Student: The target is a MADS-box domain-containing protein from Oryza: MGRRGRVVLRRIEDRVRRGICFRKRLAGLEKKAEELAVLCDAHVGFVVLSCSGDDANPHHFAAPATHLELLFH

The starting nanobody, numbered sequentially, is: DVQLVESGGGLVQAGGSLRVSCAASGRTSSISLMGWFRQAPGKEREFVAAIIIVGGTTYYADSVKGRFTISRDSAKNTVYLQMNSLKPEDTAVYYCAAAGGVVSGWIDDESLYNYWGQGTQVTVSS

Backbone model:
């Protein structure tokens, strides 16, 4: 049994710690997304937009299924 | 296993328009993102525009917003960059780039793109 009770998520106020957490959590999310794509033959893609409001530069992740035509249908 | 071939570069007067094309061939089914970078003489290569294949969302560098349009022909593996209101500072070699397979990175970062064309020269005279 790992956890008891509810976890309250709060914004990390320190910018350096927030950046480290962002990179770590993003890497974990991407690993799970790749596992879903490979193990379950799913197409996975997402973008992460910065809360700083810069829509010109999102972070992109994609993992295709084993047999995929992403360019069009 | 993916080849990108640019075409449509040339010489154009300031204020004019030009459309460059990028044809993708080979194992294109895994491509999730296509875009354009450019390199002017003596400068580092810079991001211009990108399009996410699923959904067609587009992104632009600030220096080209409102003047350039990236688009995709749904019947072809081809991406276009329509360049309007051209300026001498737009003179560069324009490279087509694509992200295929498992990719992760910032859309304006060259390292996200694992396939590149040979480039096409665009020259804007005053």
């Amino acid at each position: 049994m790992g956890r008891r009770g509810r976890v309250v998520l709060r914004r990390i106020e320190d910018r350096v710690r927030r950046g480290i957490c962002f990179r770590k959590r993003l890497a974990g999310l991407e690993k799970k997304a790749e596992e879903l794509a490979v193990l379950c033959d799913a197409h996975v893609g997402f973008v992460v937009l910065s809360c700083s409001g810069d829509d010109a530069n999102p972070h992109h992740f994609a993992a295709p299924a084993t047999h995929l035509e992403l360019l069009f249908h | 296993d993916v080849q990108l071939v640019e075409s449509g570069g040339g010489l154009v007067q300031a204020g004019g328009s030009l459309r460059v094309s990028c044809a993708a061939s080979g194992r294109t089914s895994s491509i999730s993102l296509m875009g354009w970078f450019r390199q002017a003489p003596g400068k580092e290569r810079e991001f211009v525009a990108a399009i996410i294949i699923v959904g067609g969302t587009t992104y632009y560098a600030d220096s080209v917003k409102g003047r350039f349009t990236i688009s995709r022909d749904s019947a072809k593996n081809t991406v276009y960059l329509q360049m309007n209101s051209l300026k001498p500072e737009d003179t560069a070699v324009y490279y087509c780039a694509a992200a295929g397979g498992v990719v992760s990175g910032w859309i304006d970062d060259e390292s996200l793109y694992n396939y590149w064309g040979q480039g096409t020269q665009v020259t804007v005279s005053s």

Tutor: Every structure and change in binding here is predicted, not measured.

Student: Is swapping the binder's Ile52 to Tyr and Tyr59 to Trp likely to strengthen binding?

Tutor: No, it is predicted to weaken it. In CDR2, Ile52 grazes target Val47 and His60, while Tyr59 rests against target Pro58. With both enlarged, the binder has no reliable placement, perhaps through crowding. The starting design remains the current lead.

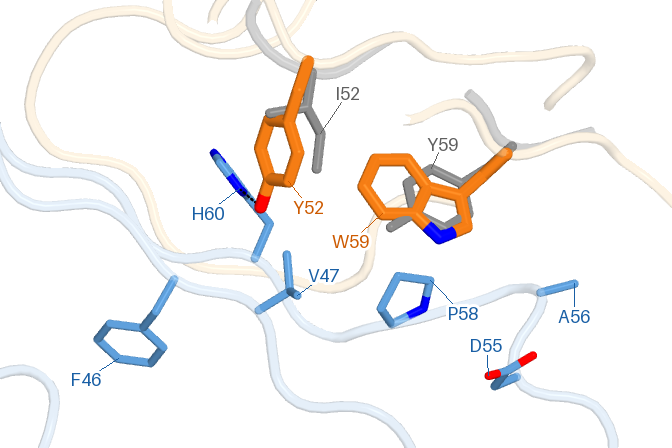
Ile52 to Tyr and Tyr59 to Trp near target Val47, Pro58 and His60, with old side chains gray, new ones orange and target residues blue. These views use one predicted model apiece and draw its polar contacts as dashes; the text counts only contacts that most of the models share.

Student: Rank Val103 to His plus Ile107 to Arg against the current lead: which binds more strongly?

Tutor: The current lead, by prediction. These CDR3 residues form backbone hydrogen bonds with target Ala62 and Pro58, respectively, and Ile107 lies against target Pro58 and His60. The variant's position is uncertain; larger, polar side chains may disturb that close pairing.

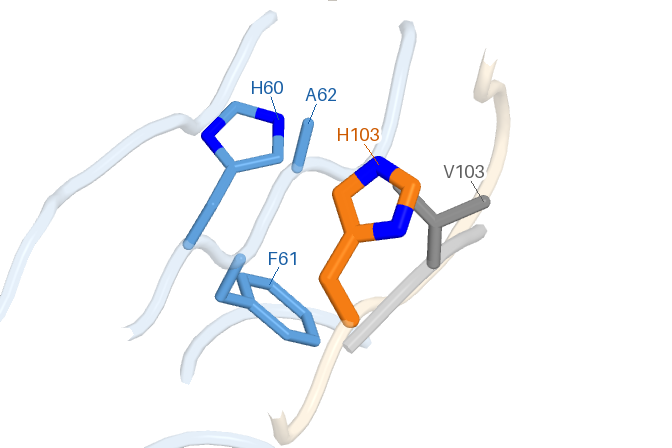
Val103 to His, overlaid on the earlier pose, near target His60, Phe61 and Ala62.

Student: Would Ser29 to Val with Ile31 to Trp be worth keeping?

Tutor: Not especially; computed binding barely changes. Neither CDR1 position holds a steady contact before or after, so the added hydrophobic surface apparently goes unused. Binder Ile52 settles against target His60, but the current lead stays.

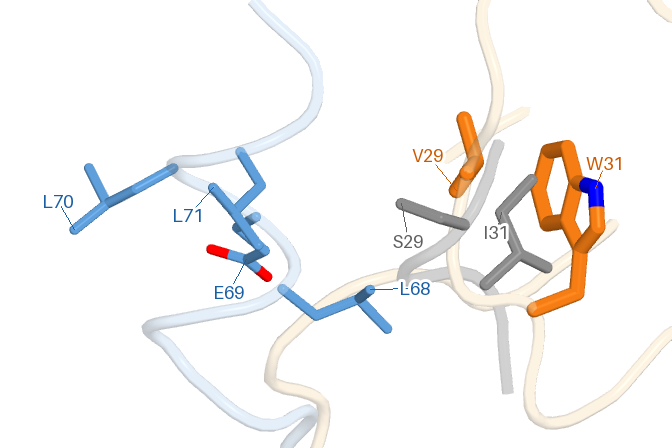
Ser29 to Val and Ile31 to Trp, with target Leu68 through Leu71.

Student: Before I order Thr28 to Ala with Gly105 to Thr, does the pair hurt binding?

Tutor: Yes, predicted binding suffers. Thr28 has no lasting contact, but Gly105 hydrogen-bonds to the backbone of target His60. The variant cannot be placed confidently, possibly because a branched side chain obstructs that approach.

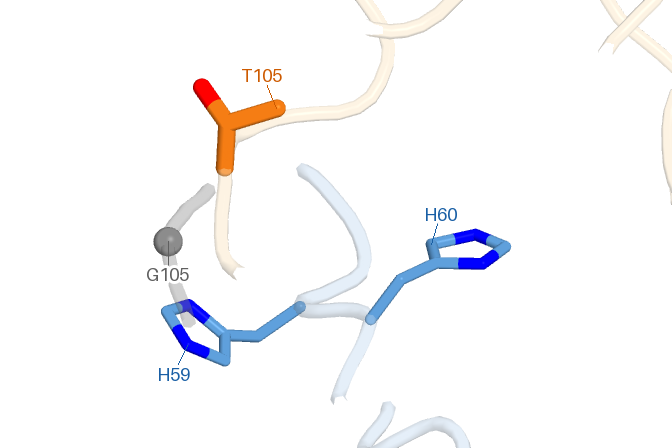
Gly105 to Thr beside target His59 and His60.

Student: Is Ser29 to Asn with Gly105 to Tyr likely to help?

Tutor: No, modelled binding weakens, and no convincing arrangement emerges. Ser29 has no steady target partner and tolerates valine, so suspicion again falls on replacing the glycine beside target His60.

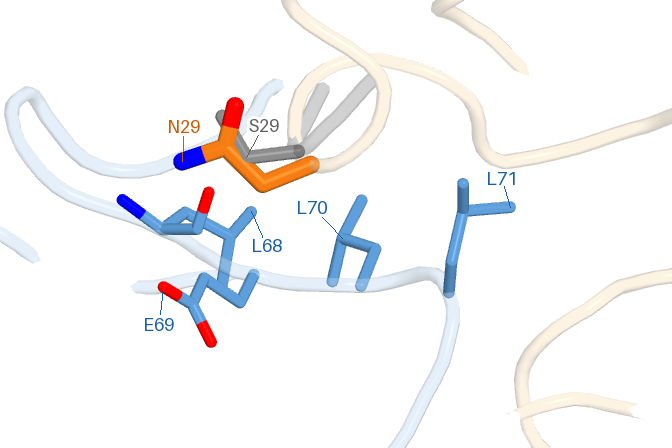
Ser29 to Asn, overlaid on the earlier pose, with target Leu68 through Leu71.

Student: Which binds more strongly, the current lead or Tyr59 to Thr plus Asp108 to Tyr?

Tutor: The variant, by a wide predicted margin. Asp108 contacts only target Asn57. Tyr108 keeps the backbone hydrogen bond there and lies against target Ala56, Asn57 and Pro58, while Thr59 still meets that proline. New hydrogen bonds link binder Gly105 to target His59 and binder Asp109 to target Asn57, and binder Ile52 nestles against target Val47. An aromatic ring plausibly covers this target loop better than a short carboxylate, though this step cannot separate the swaps. Both enter the current lead.

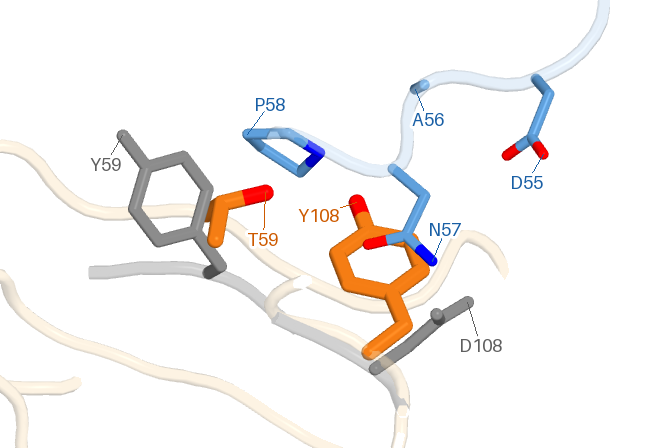
Asp108 to Tyr and Tyr59 to Thr, with target Ala56, Asn57 and Pro58.

Student: If Val102 to Thr and Trp106 to Tyr were adopted, would they be worth keeping?

Tutor: No, expected binding declines sharply. Val102 touches target Ala63, and Trp106 spans target Phe22, Asn57, Pro58 and His59. The variant has no dependable pose; tyrosine's smaller ring may be unable to bridge that helix, loop and strand.

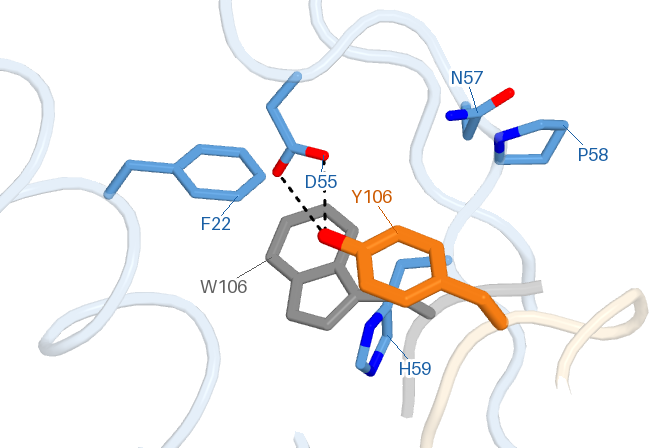
Trp106 to Tyr among target Phe22, Asn57, Pro58 and His59.

Student: Before I order Val102 to Met with Gly105 to His, would binding suffer?

Tutor: Yes, badly, the prediction says. The contacts with target Ala63, His59 and His60 give way to an uncertain placement. Histidine may not fit where glycine sits, although methionine could contribute too.

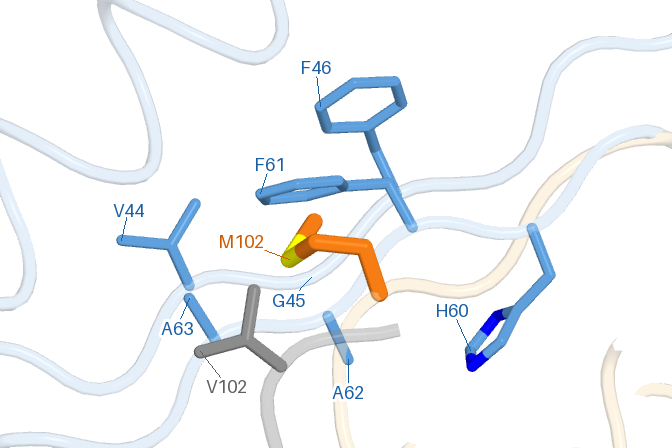
Val102 to Met, overlaid on the earlier pose, near target Phe61, Ala62 and Ala63.

Student: Is Val103 to Pro with Ile107 to Thr likely to strengthen binding?

Tutor: No, it is computed to be far weaker, with no settled pose. Proline lacks an amide hydrogen, which could spoil backbone pairing with target Ala62. Threonine offers less hydrophobic surface to target Pro58 and His60. Either could be responsible.

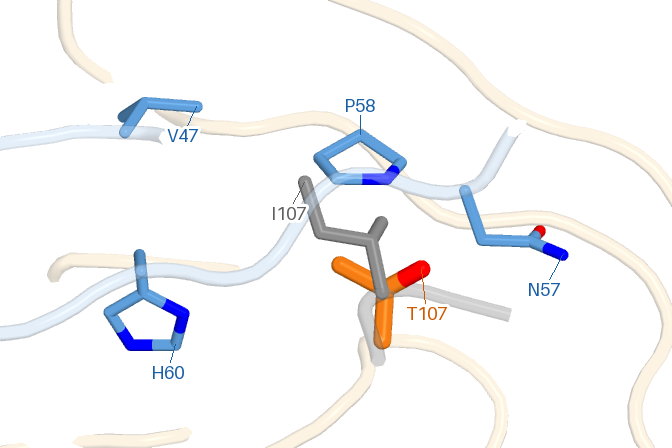
Ile107 to Thr near target Val47, Asn57, Pro58 and His60.

Student: How does Gly100 to Ala plus Val102 to Thr rank against the current lead?

Tutor: The variant is predicted to be stronger, and both swaps carry forward. The contacts don't explain why: position 100 has no steady partner either way, and Thr102 only brushes target Glu34, Ala62, Ala63 and Pro64, where valine sits against Ala63. Since Thr102 is acceptable here, Trp106 to Tyr looks the likelier cause of the earlier loss.

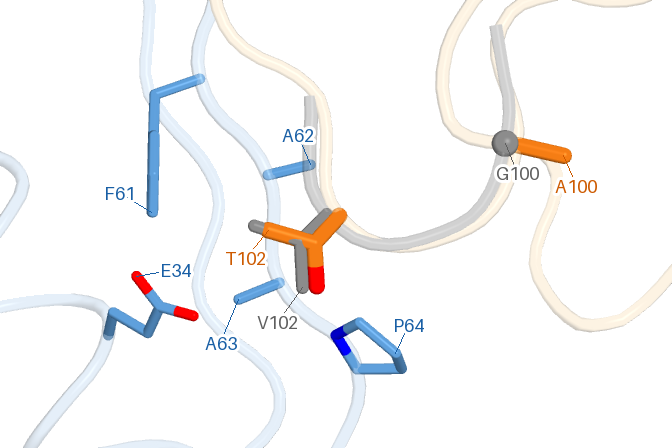
Gly100 to Ala and Val102 to Thr, with target Glu34 and Phe61 through Pro64.

Student: Would Ile52 to Leu and Gly105 to Ala be worth adopting?

Tutor: No, modelled binding falls steeply. In the current lead, Ile52 meets target Val47 and Gly105 pairs with target His60; the variant cannot be positioned reliably. Even a methyl group may be too much at 105, though leucine's different branching could also matter.

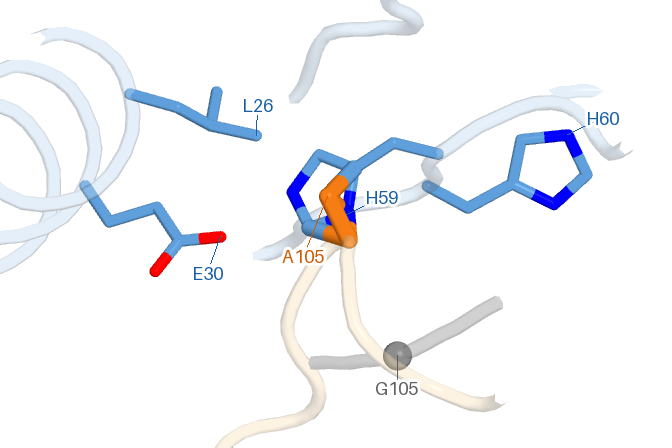
Gly105 to Ala, with target Leu26, Glu30, His59 and His60.

Student: Before Arg27 to Gln and Asp109 to Leu go on the order sheet, do they hurt binding?

Tutor: Yes, it is expected to weaken. Arg27 in CDR1 leans on target Phe72, and Asp109 hydrogen-bonds to target Asn57. Neither replacement keeps a steady contact. Glutamine is shorter and leucine's side chain cannot hydrogen-bond, so both may cost something.

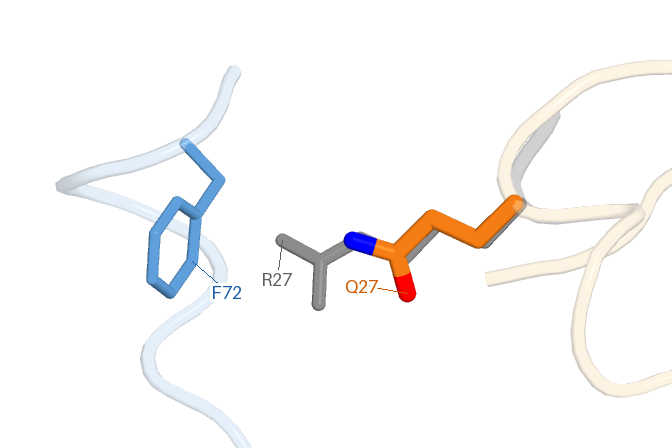
Arg27 to Gln beside target Phe72.

Student: Is Ser104 to Tyr with Tyr108 to Pro likely to tighten binding?

Tutor: No, predicted binding is much weaker, and the placement becomes doubtful. Tyrosine may be too bulky to reproduce Ser104's hydrogen bond to target Glu30. Proline removes the aromatic ring and constrains the backbone beside target Asn57.

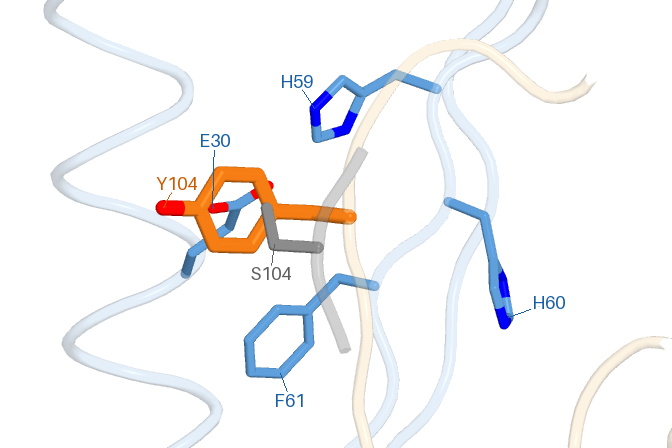
Ser104 to Tyr, overlaid on the earlier pose, near target Glu30 and His59 through Phe61.

Student: Rank Thr102 to Val plus Tyr108 to Asp against the current lead.

Tutor: The current lead is computed to bind far more strongly. Val102 returns to target Ala63. Asp108 hydrogen-bonds to target Asn57 but leaves target Ala56 and Pro58, and binder Asp109 loses its hydrogen bond. Valine is present in the earlier large gain, so losing Tyr108 probably matters more.

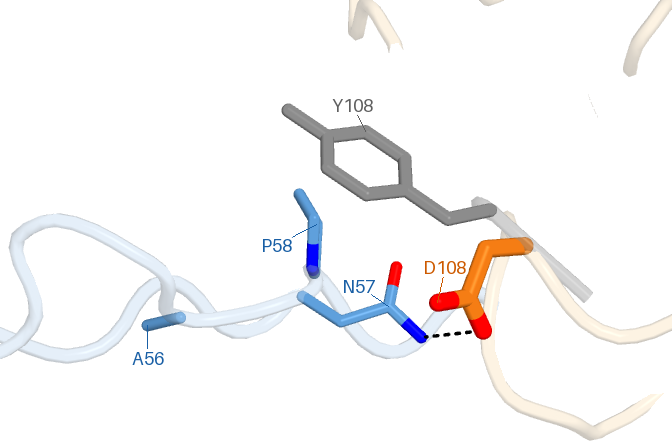
Tyr108 to Asp beside target Ala56, Asn57 and Pro58.

Student: Would Trp106 to Gly with Tyr108 to Asp be worth keeping?

Tutor: No, predicted binding drops heavily, with no trustworthy pose. This step removes both rings from around target Asn57 and Pro58, including the one reaching target Phe22, presumably sacrificing much of the buried surface.

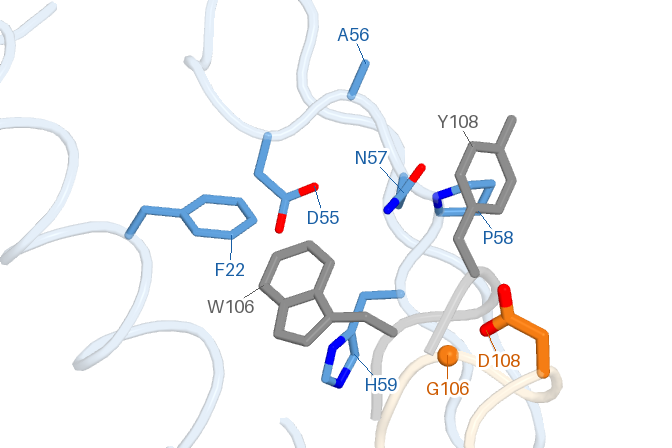
Trp106 to Gly and Tyr108 to Asp, with target Phe22 and Asp55 through His59.

Student: Before I order Ser32 to Asn with Thr59 to Trp, does that hurt binding?

Tutor: No, it is predicted to help, and both swaps are kept. Asn32 preserves serine's hydrogen bond to target His60 and also touches target Ala62. Thr59 only skims target Pro58, whereas Trp59 covers target Val47, Leu49 and Pro58, a hydrophobic patch that should suit its broad ring. Binder Thr102 also settles against target Phe61 and Ala63. The loss with Trp59 in the first step may therefore reflect Tyr52 or the different surrounding sequence.

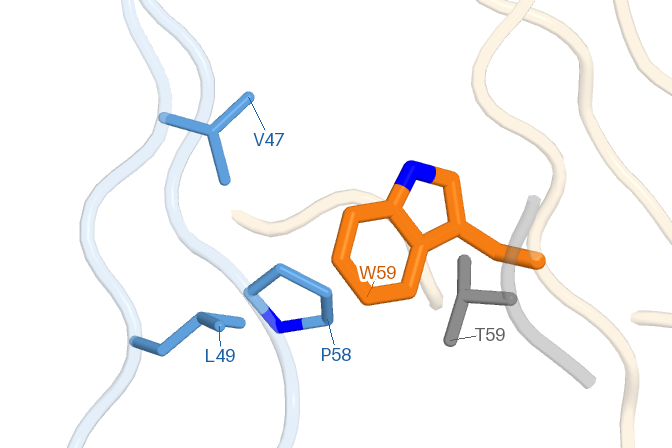
Thr59 to Trp, with target Val47, Leu49 and Pro58.

Student: Which design is best overall?

Tutor: This one, predicted to bind far better than the start, with a confidently modelled interface. It carries Ser32 to Asn, Tyr59 to Trp, Gly100 to Ala, Val102 to Thr and Asp108 to Tyr: DVQLVESGGGLVQAGGSLRVSCAASGRTSSINLMGWFRQAPGKEREFVAAIIIVGGTTWYADSVKGRFTISRDSAKNTVYLQMNSLKPEDTAVYYCAAAAGTVSGWIYDESLYNYWGQGTQVTVSS

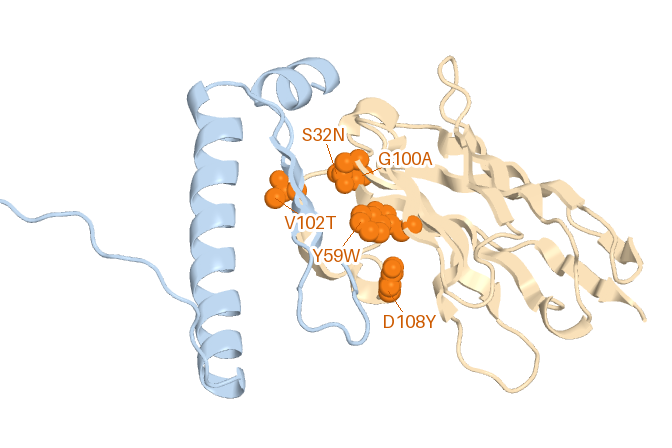
The final complex, with the target pale blue, the binder pale orange and side chains that differ from the start as orange spheres.

Student: What does this target want from a binder?

Tutor: The predictions favor a CDR3 whose backbone pairs with target Ala62, His60 and Pro58 through binder Val103, Gly105 and Ile107. Along it, they favor large aromatics, Trp106 and Tyr108, around the target's Asn57 loop, and small polar partners, Ser104 for target Glu30 and Asp109 for target Asn57. Beyond it, they favor Trp59 on the hydrophobic patch together with Asn32 at target His60, and a long Arg27 reaching target Phe72.

Because the swaps come in pairs, individual roles remain inferences. Still, the predictions argue against any side chain at binder position 105, proline in the pairing stretch, polar replacements for Ile107, replacing Ile52, or shrinking Trp106 or Tyr108.